User: What are the target and the starting design, and how do they sit together?

Expert: The target is an RWD domain-containing protein from Spirochaetales, possibly just one domain of it: MKVVELQNIMREEGHIFYLRKYTCDAVLELPTSECTVKISFSIETSPFGQKKIEVIFPQQINYPLLPVKKALIEFILKEEEEGRLPC

The starting design is a 93-residue minibinder: SKDDDIDEEDIQEAEQVLQQIAEQLENQGNENGIDKLIKIFIDLFEDFVDDDDLTKEAAKAAKKAAKKPKNLKELAKKLIKLFEKFIKKLMKD

Predicted starting complex, target first:
């Protein structure tokens, strides 16, 4: 299983300066097929600059969610570090 | 706590993938069905397990199970049991 890309990334409005929330379409390559699934994720920045990412899947896919969430967290962290997430 | 928070639902989801693909390959009459099912088992196992030696052991066991399968559905049942065995062994260590 591989994360191909995140599409239509939208930042949700918020009033908490250390917490950013997003919605997007995640494109996944599964052994059975390629699928696109809507997800939500958040990035919380600690006072020491550490990032905590949480991913929420609102729908089921034909693949175990645990490895998918881990792969998405790694992908999102890379997008954040490279400045590709909307501010 | 960590990557070791694999639960029975995660295992059942992986089992459903193996069953579905075995049925699909059997219905298609694919000559390479055994090799494809083994490859999917290994790929699925690697998504859960970050241990190369354990993955090599699981792969060896899968190939041994695949020597004389009655059909792909029976092979999938054997691979599911192997997946559970190796994942639960990891969860206890």

All structures and binding changes here are computed predictions, not observations.

The binder's first two helices cover a target stretch that runs from a loop (N62, Y63, P64) into a helix (L65, L66, P67). On binder helix 1, D10 lies against target L66, E13 against P64, V17 against Y63 and I21 against T32. E13 also hydrogen-bonds to the backbone of target L65, and Q20 to target N62. On helix 2, L44 and F48 cover target Y63, P64 and P67, while D47 hydrogen-bonds to Y63 and the M1 backbone. Binder I6, in the opening loop, rests on target L66.

User: Taking that as the incumbent, what does the binder mutation E13->N do?

Expert: Predicted binding is essentially unchanged, so the incumbent stays. The shorter N13 touches target Y63 and P64 but loses the hydrogen bond to the L65 backbone. Binder D10 now bonds to the backbone of target L65 and L66, which may compensate.

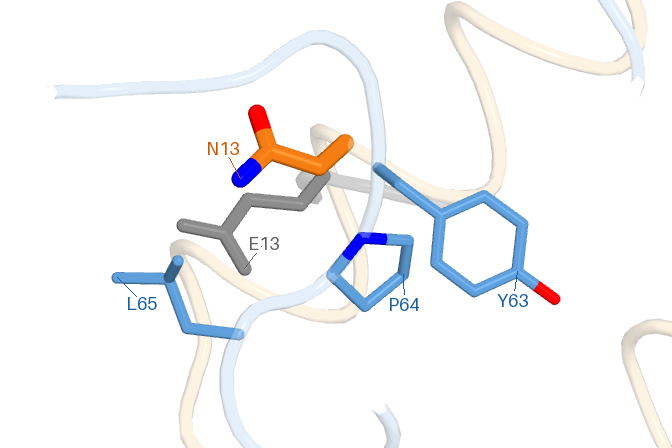
E13->N beside target Y63, P64 and L65, with the old side chain gray, the new one orange and target residues blue. These views use one predicted model apiece and draw its polar contacts as dashes; the text counts only contacts that most of the models share.

User: What about I6->V/Q20->F/L44->N?

Expert: This mutant is expected to be a much weaker binder, and it has no reliable pose. Phenylalanine cannot make Q20's hydrogen bond to target N62, asparagine puts a polar group where L44 covered target Y63 and P64, and valine offers L66 less surface. Any of these could contribute.

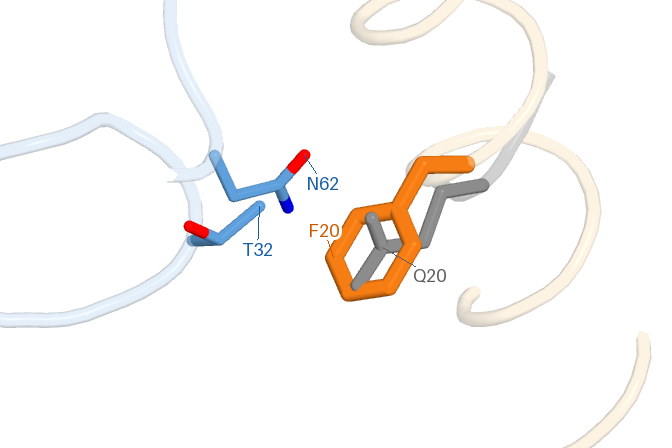
Q20->F near target T32 and N62, with the mutant overlaid on the earlier pose.

User: And I6->L/D10->E?

Expert: Predicted binding is reduced. The longer E10 reaches target P64 and hydrogen-bonds to the L65 and L66 backbone, but L6 only grazes L66. Both positions previously lay against that leucine, so the new bonds may not repay the lost cover.

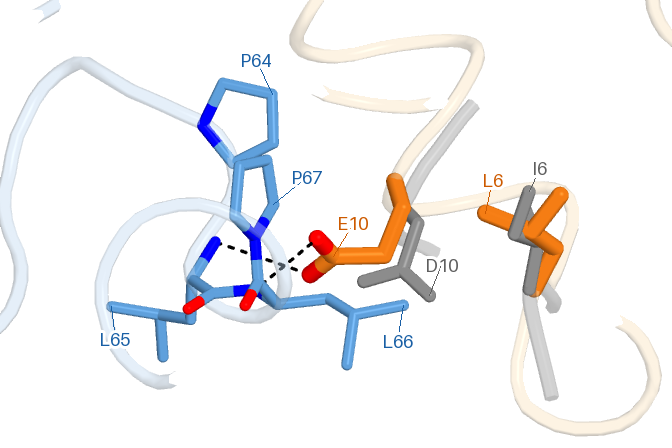
I6->L/D10->E beside target P64, L65, L66 and P67.

User: How does D10->L/A14->M fare?

Expert: Predicted binding is sharply reduced, with no dependable placement on the target. Binder D10 sat against target L66, and A14 just brushed P64. Methionine may crowd that space, or the acid may matter, but there are no new contacts to judge by.

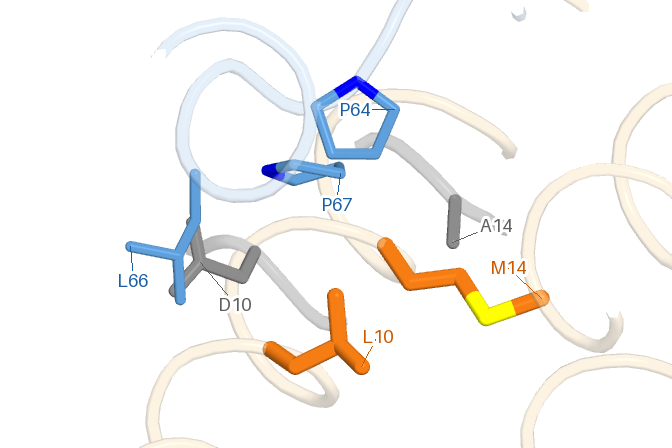
D10->L/A14->M near target P64, L66 and P67.

User: What happens with V17->I/Q20->N/F48->A?

Expert: A far weaker binder is expected, and its pose is uncertain. Alanine removes the ring that covered target P64 and P67, a plausible cost. However, the shorter N20 might also miss target N62, and I17 adds bulk beside Y63, so the cause stays open.

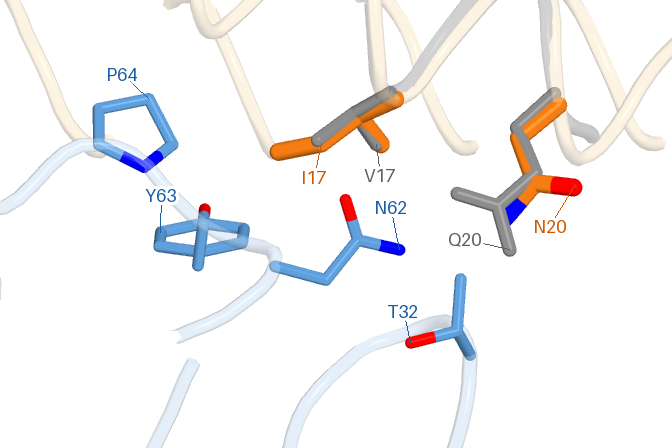
V17->I/Q20->N overlaid on the earlier pose, near target T32, N62, Y63 and P64.

User: What does I21->Q do?

Expert: Predicted binding is improved, and this mutant becomes the incumbent. Q21, on helix 1, lies against target T32 as isoleucine did, and its amide may better suit that polar neighbor. Helix 2 also gains contact, with binder D43 meeting target P31 and D47 settling against M1.

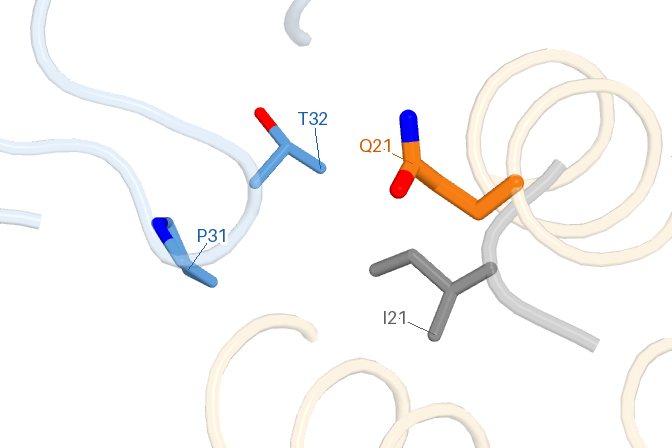
I21->Q beside target P31 and T32.

User: And Q21->T/D43->N?

Expert: Predicted binding is about the same, so the incumbent keeps Q21 and D43. The shorter T21 hardly reaches target T32, while N43 still rests on target P31. Neither full contact at 21 nor charge at 43 appears essential, unless their effects cancel.

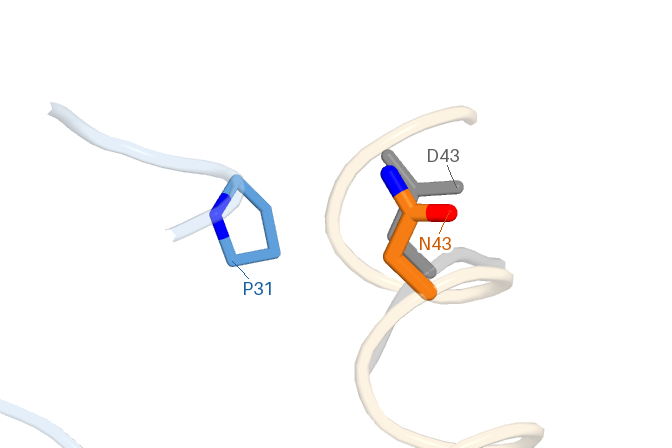
D43->N beside target P31.

User: How about D5->M/D47->V?

Expert: Predicted binding is greatly reduced. V47 touches target L66 and P67 but cannot make the aspartate's hydrogen bonds to M1 and Y63. Binder M5 finds no lasting contact, where D5 had skimmed target L66. The pose shifts: binder Q24 and K36 reach target N62 and P31, but D10 and E13 lose their hold on L66, P64 and L65. This suggests that D47 helps position the binder, though it is not changed alone.

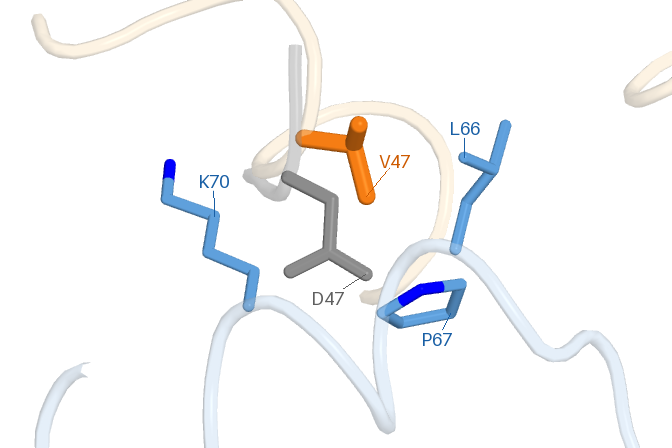
D47->V near target L66, P67 and K70, with the old binder overlaid on the new pose.

User: What is the effect of Q20->R?

Expert: The mutant is expected to be a weaker binder. R20 still lies against target N62 but lacks glutamine's hydrogen bond to it, which probably accounts for the decline.

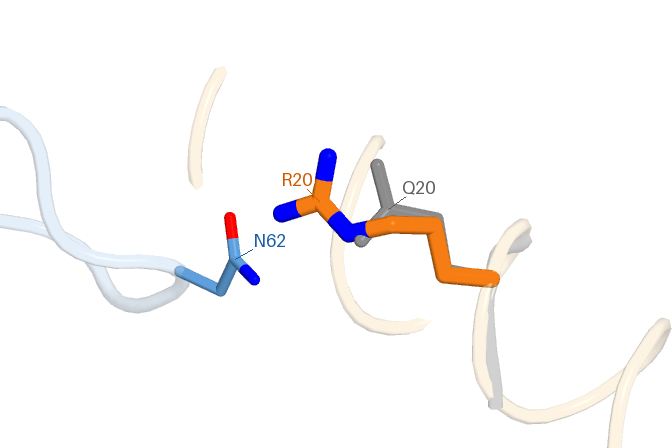
Q20->R beside target N62.

User: And I6->Y/V17->H?

Expert: Predicted binding is markedly reduced. Y6 covers target L66 better than I6, which only grazes it in the incumbent, and H17 extends valine's contact from target Y63 to N62 and P64. Yet binder Q20 loses its bond to target N62, Q21 leaves T32 and D47 no longer lies against M1. The rings seem to gain contacts at the expense of others.

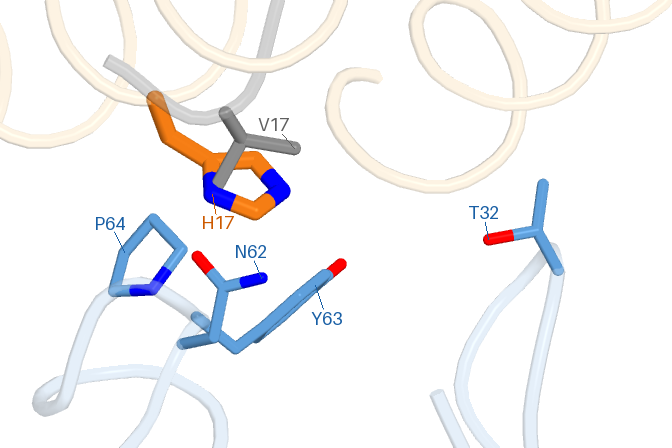
V17->H among target T32, N62, Y63 and P64.

User: What about V17->F/Q20->R?

Expert: This one is expected to be a stronger binder, and it takes over as the incumbent. F17 spans target N62, Y63 and P64, where valine met only Y63, and R20 now hydrogen-bonds to N62. Since Q20->R alone was unfavorable, F17 makes the difference, perhaps by seating the arginine as well as adding surface. Histidine reached the same residues, so a nonpolar ring may fit better, although I6->Y clouds that comparison.

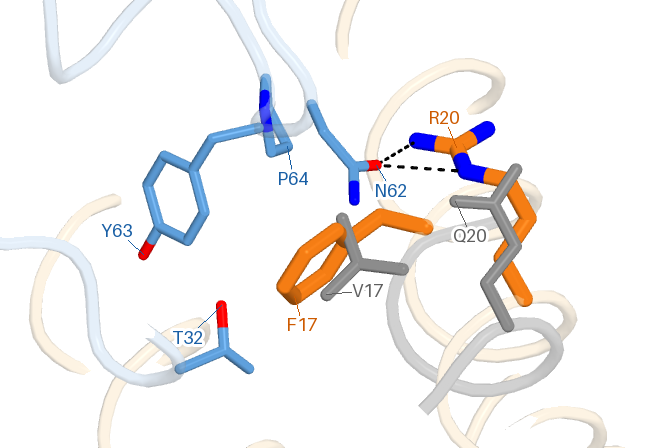
V17->F/Q20->R among target T32, N62, Y63 and P64.

User: How does I40->L/D43->N/L44->F compare?

Expert: Predicted binding is heavily reduced. On helix 2, F44 scarcely meets target Y63 and loses P64, both of which leucine covered. L40 loosens isoleucine's contact with target T32, although binder F17 now reaches it. N43 stays on target P31 and was tolerated earlier, so poor fit at 40 or 44 is the likelier cause.

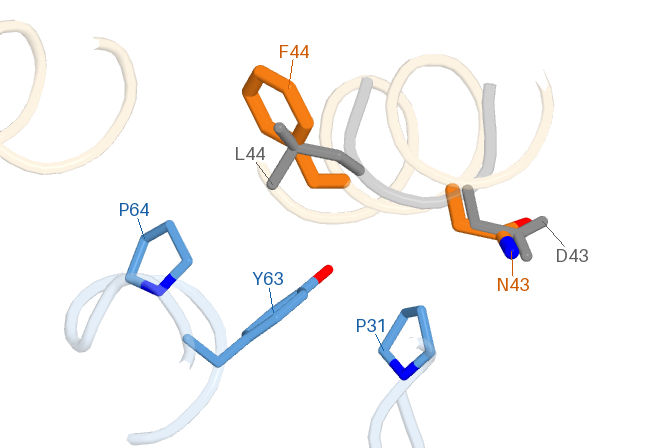
D43->N/L44->F near target P31, Y63 and P64.

User: And Q21->S/D47->I?

Expert: The prediction is a much weaker binder, with no trustworthy pose. Serine may fall short of target T32, and isoleucine cannot hydrogen-bond to target M1 or Y63. Shortening binder residue 21 was tolerated before, while both mutants with a nonpolar residue 47 fare badly, which points toward the lost aspartate.

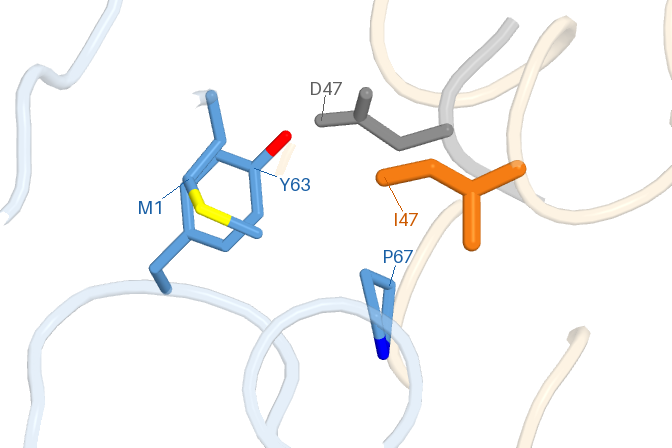
D47->I near target M1, Y63 and P67.

User: What does K2->N/I6->T/R20->E give?

Expert: Predicted binding is reduced. E20 gives up the hydrogen bond to target N62 and barely reaches it, and binder Q21 slips off target T32. In the loop, N2 loses lysine's faint contact with target K70, while T6 sits closer against L66. The losses around position 20 offer the likeliest explanation.

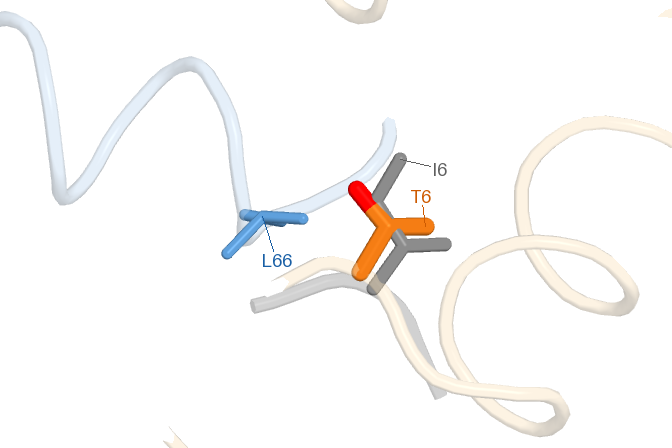
I6->T beside target L66.

User: What about D4->L?

Expert: Predicted binding is effectively unchanged, and the mutation is not kept. Binder D4 had no stable contact, whereas L4 lies against target L66 and K70. The contacts do not explain why this brings no gain.

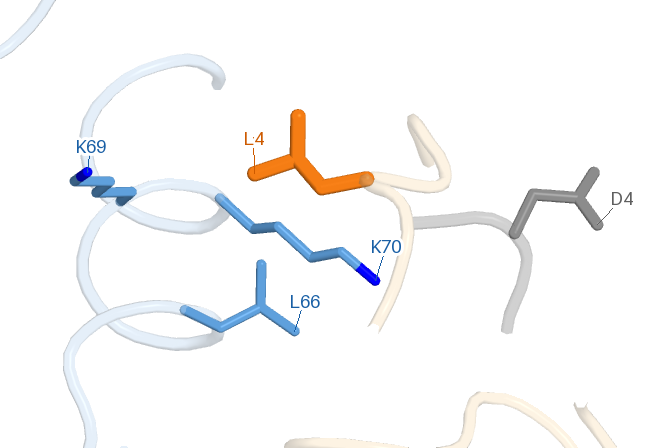
D4->L near target L66, K69 and K70, with the old binder overlaid on the new pose.

User: And D4->L/D5->P/D43->A?

Expert: Predicted binding is improved, making this the incumbent. L4 rests on target L66, K69 and K70, and its backbone hydrogen-bonds to K70. P5 surrenders the aspartate's salt bridge with target K70 and just skims L66, while A43 keeps the contact with P31. D4->L alone was neutral, so its partners matter. Proline may stiffen the loop in a useful shape, or alanine may better suit the nonpolar P31.

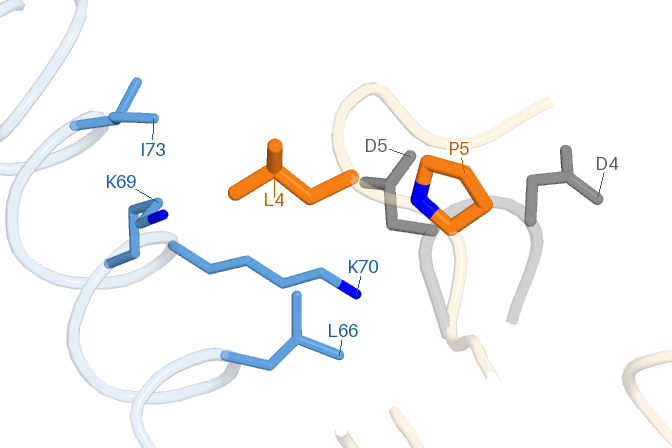
D4->L/D5->P near target L66, K69, K70 and I73, with the old binder overlaid on the new pose.

User: What does E13->Q do?

Expert: It leaves predicted binding much as it was, so E13 stays. Glutamine has the same reach, keeping both the contact with target P64 and the hydrogen bond to the L65 backbone. The negative charge seems dispensable.

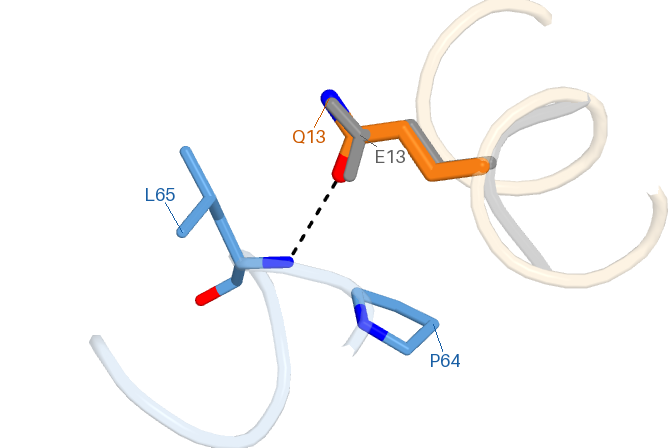
E13->Q beside target P64 and L65.

User: And K2->Q/A61->L?

Expert: A stronger binder is expected, and it becomes the incumbent. Binder K2 had no persistent contact, but Q2 lies against target K52, I53 and I73 and hydrogen-bonds to the I53 backbone, extending the interface to a strand. Removing a positive charge may ease the approach to K52. Binder residue 61, on helix 3, makes no steady target contact before or after, so Q2 is the likelier contributor, though an indirect effect of L61 is possible.

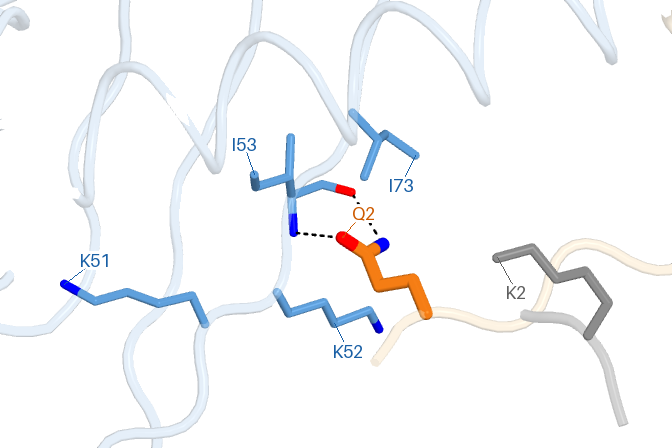
K2->Q near target K51, K52, I53 and I73, with the old binder overlaid on the new pose.

User: Which design comes out best overall?

Expert: That last mutant, which carries K2->Q/D4->L/D5->P/V17->F/Q20->R/I21->Q/D43->A/A61->L. It is expected to be a far stronger binder than the start, and its interface is predicted with confidence.

Its sequence is: SQDLPIDEEDIQEAEQFLQRQAEQLENQGNENGIDKLIKIFIALFEDFVDDDDLTKEAAKLAKKAAKKPKNLKELAKKLIKLFEKFIKKLMKD

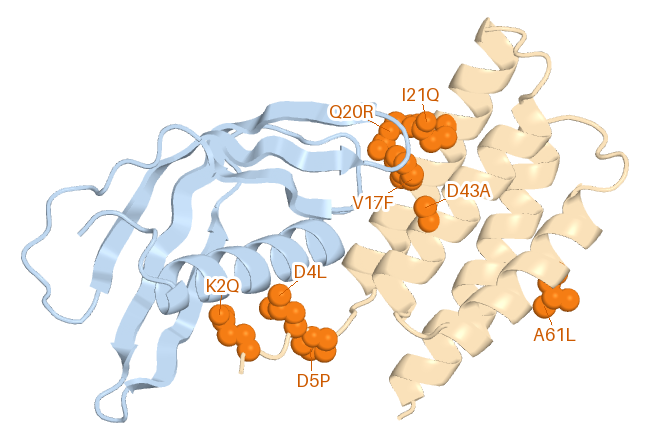
The final complex, with the target pale blue, the binder pale orange and side chains that differ from the start as orange spheres.

User: So what does this target want from a binder?

Expert: The predictions favor well-fitted nonpolar side chains over target Y63, P64, L66 and P67, supplied by binder F17, L44 and F48, with I6 and D10 also against L66. Around these they favor hydrogen-bonding groups: aspartate at 47 for target M1 and Y63, glutamate or glutamine at 13 for the L65 backbone, and a partner for N62 at 20, where arginine works alongside F17.

At the edges, binder Q21 and I40 meet target T32, and A43 meets P31. In the opening loop, the predictions favor L4 against target L66, K69 and K70 when accompanied by P5 and A43, and probably Q2 reaching the strand at I53.

They disfavor mutants that make binder residue 47 nonpolar, replace L44 with a polar or bulkier residue, strip the ring from 48 or lose the bond to target N62. Most of those changes come in combinations, so their individual costs are inferred. Extra contact alone is no guarantee of a predicted gain, especially when existing hydrogen bonds are lost.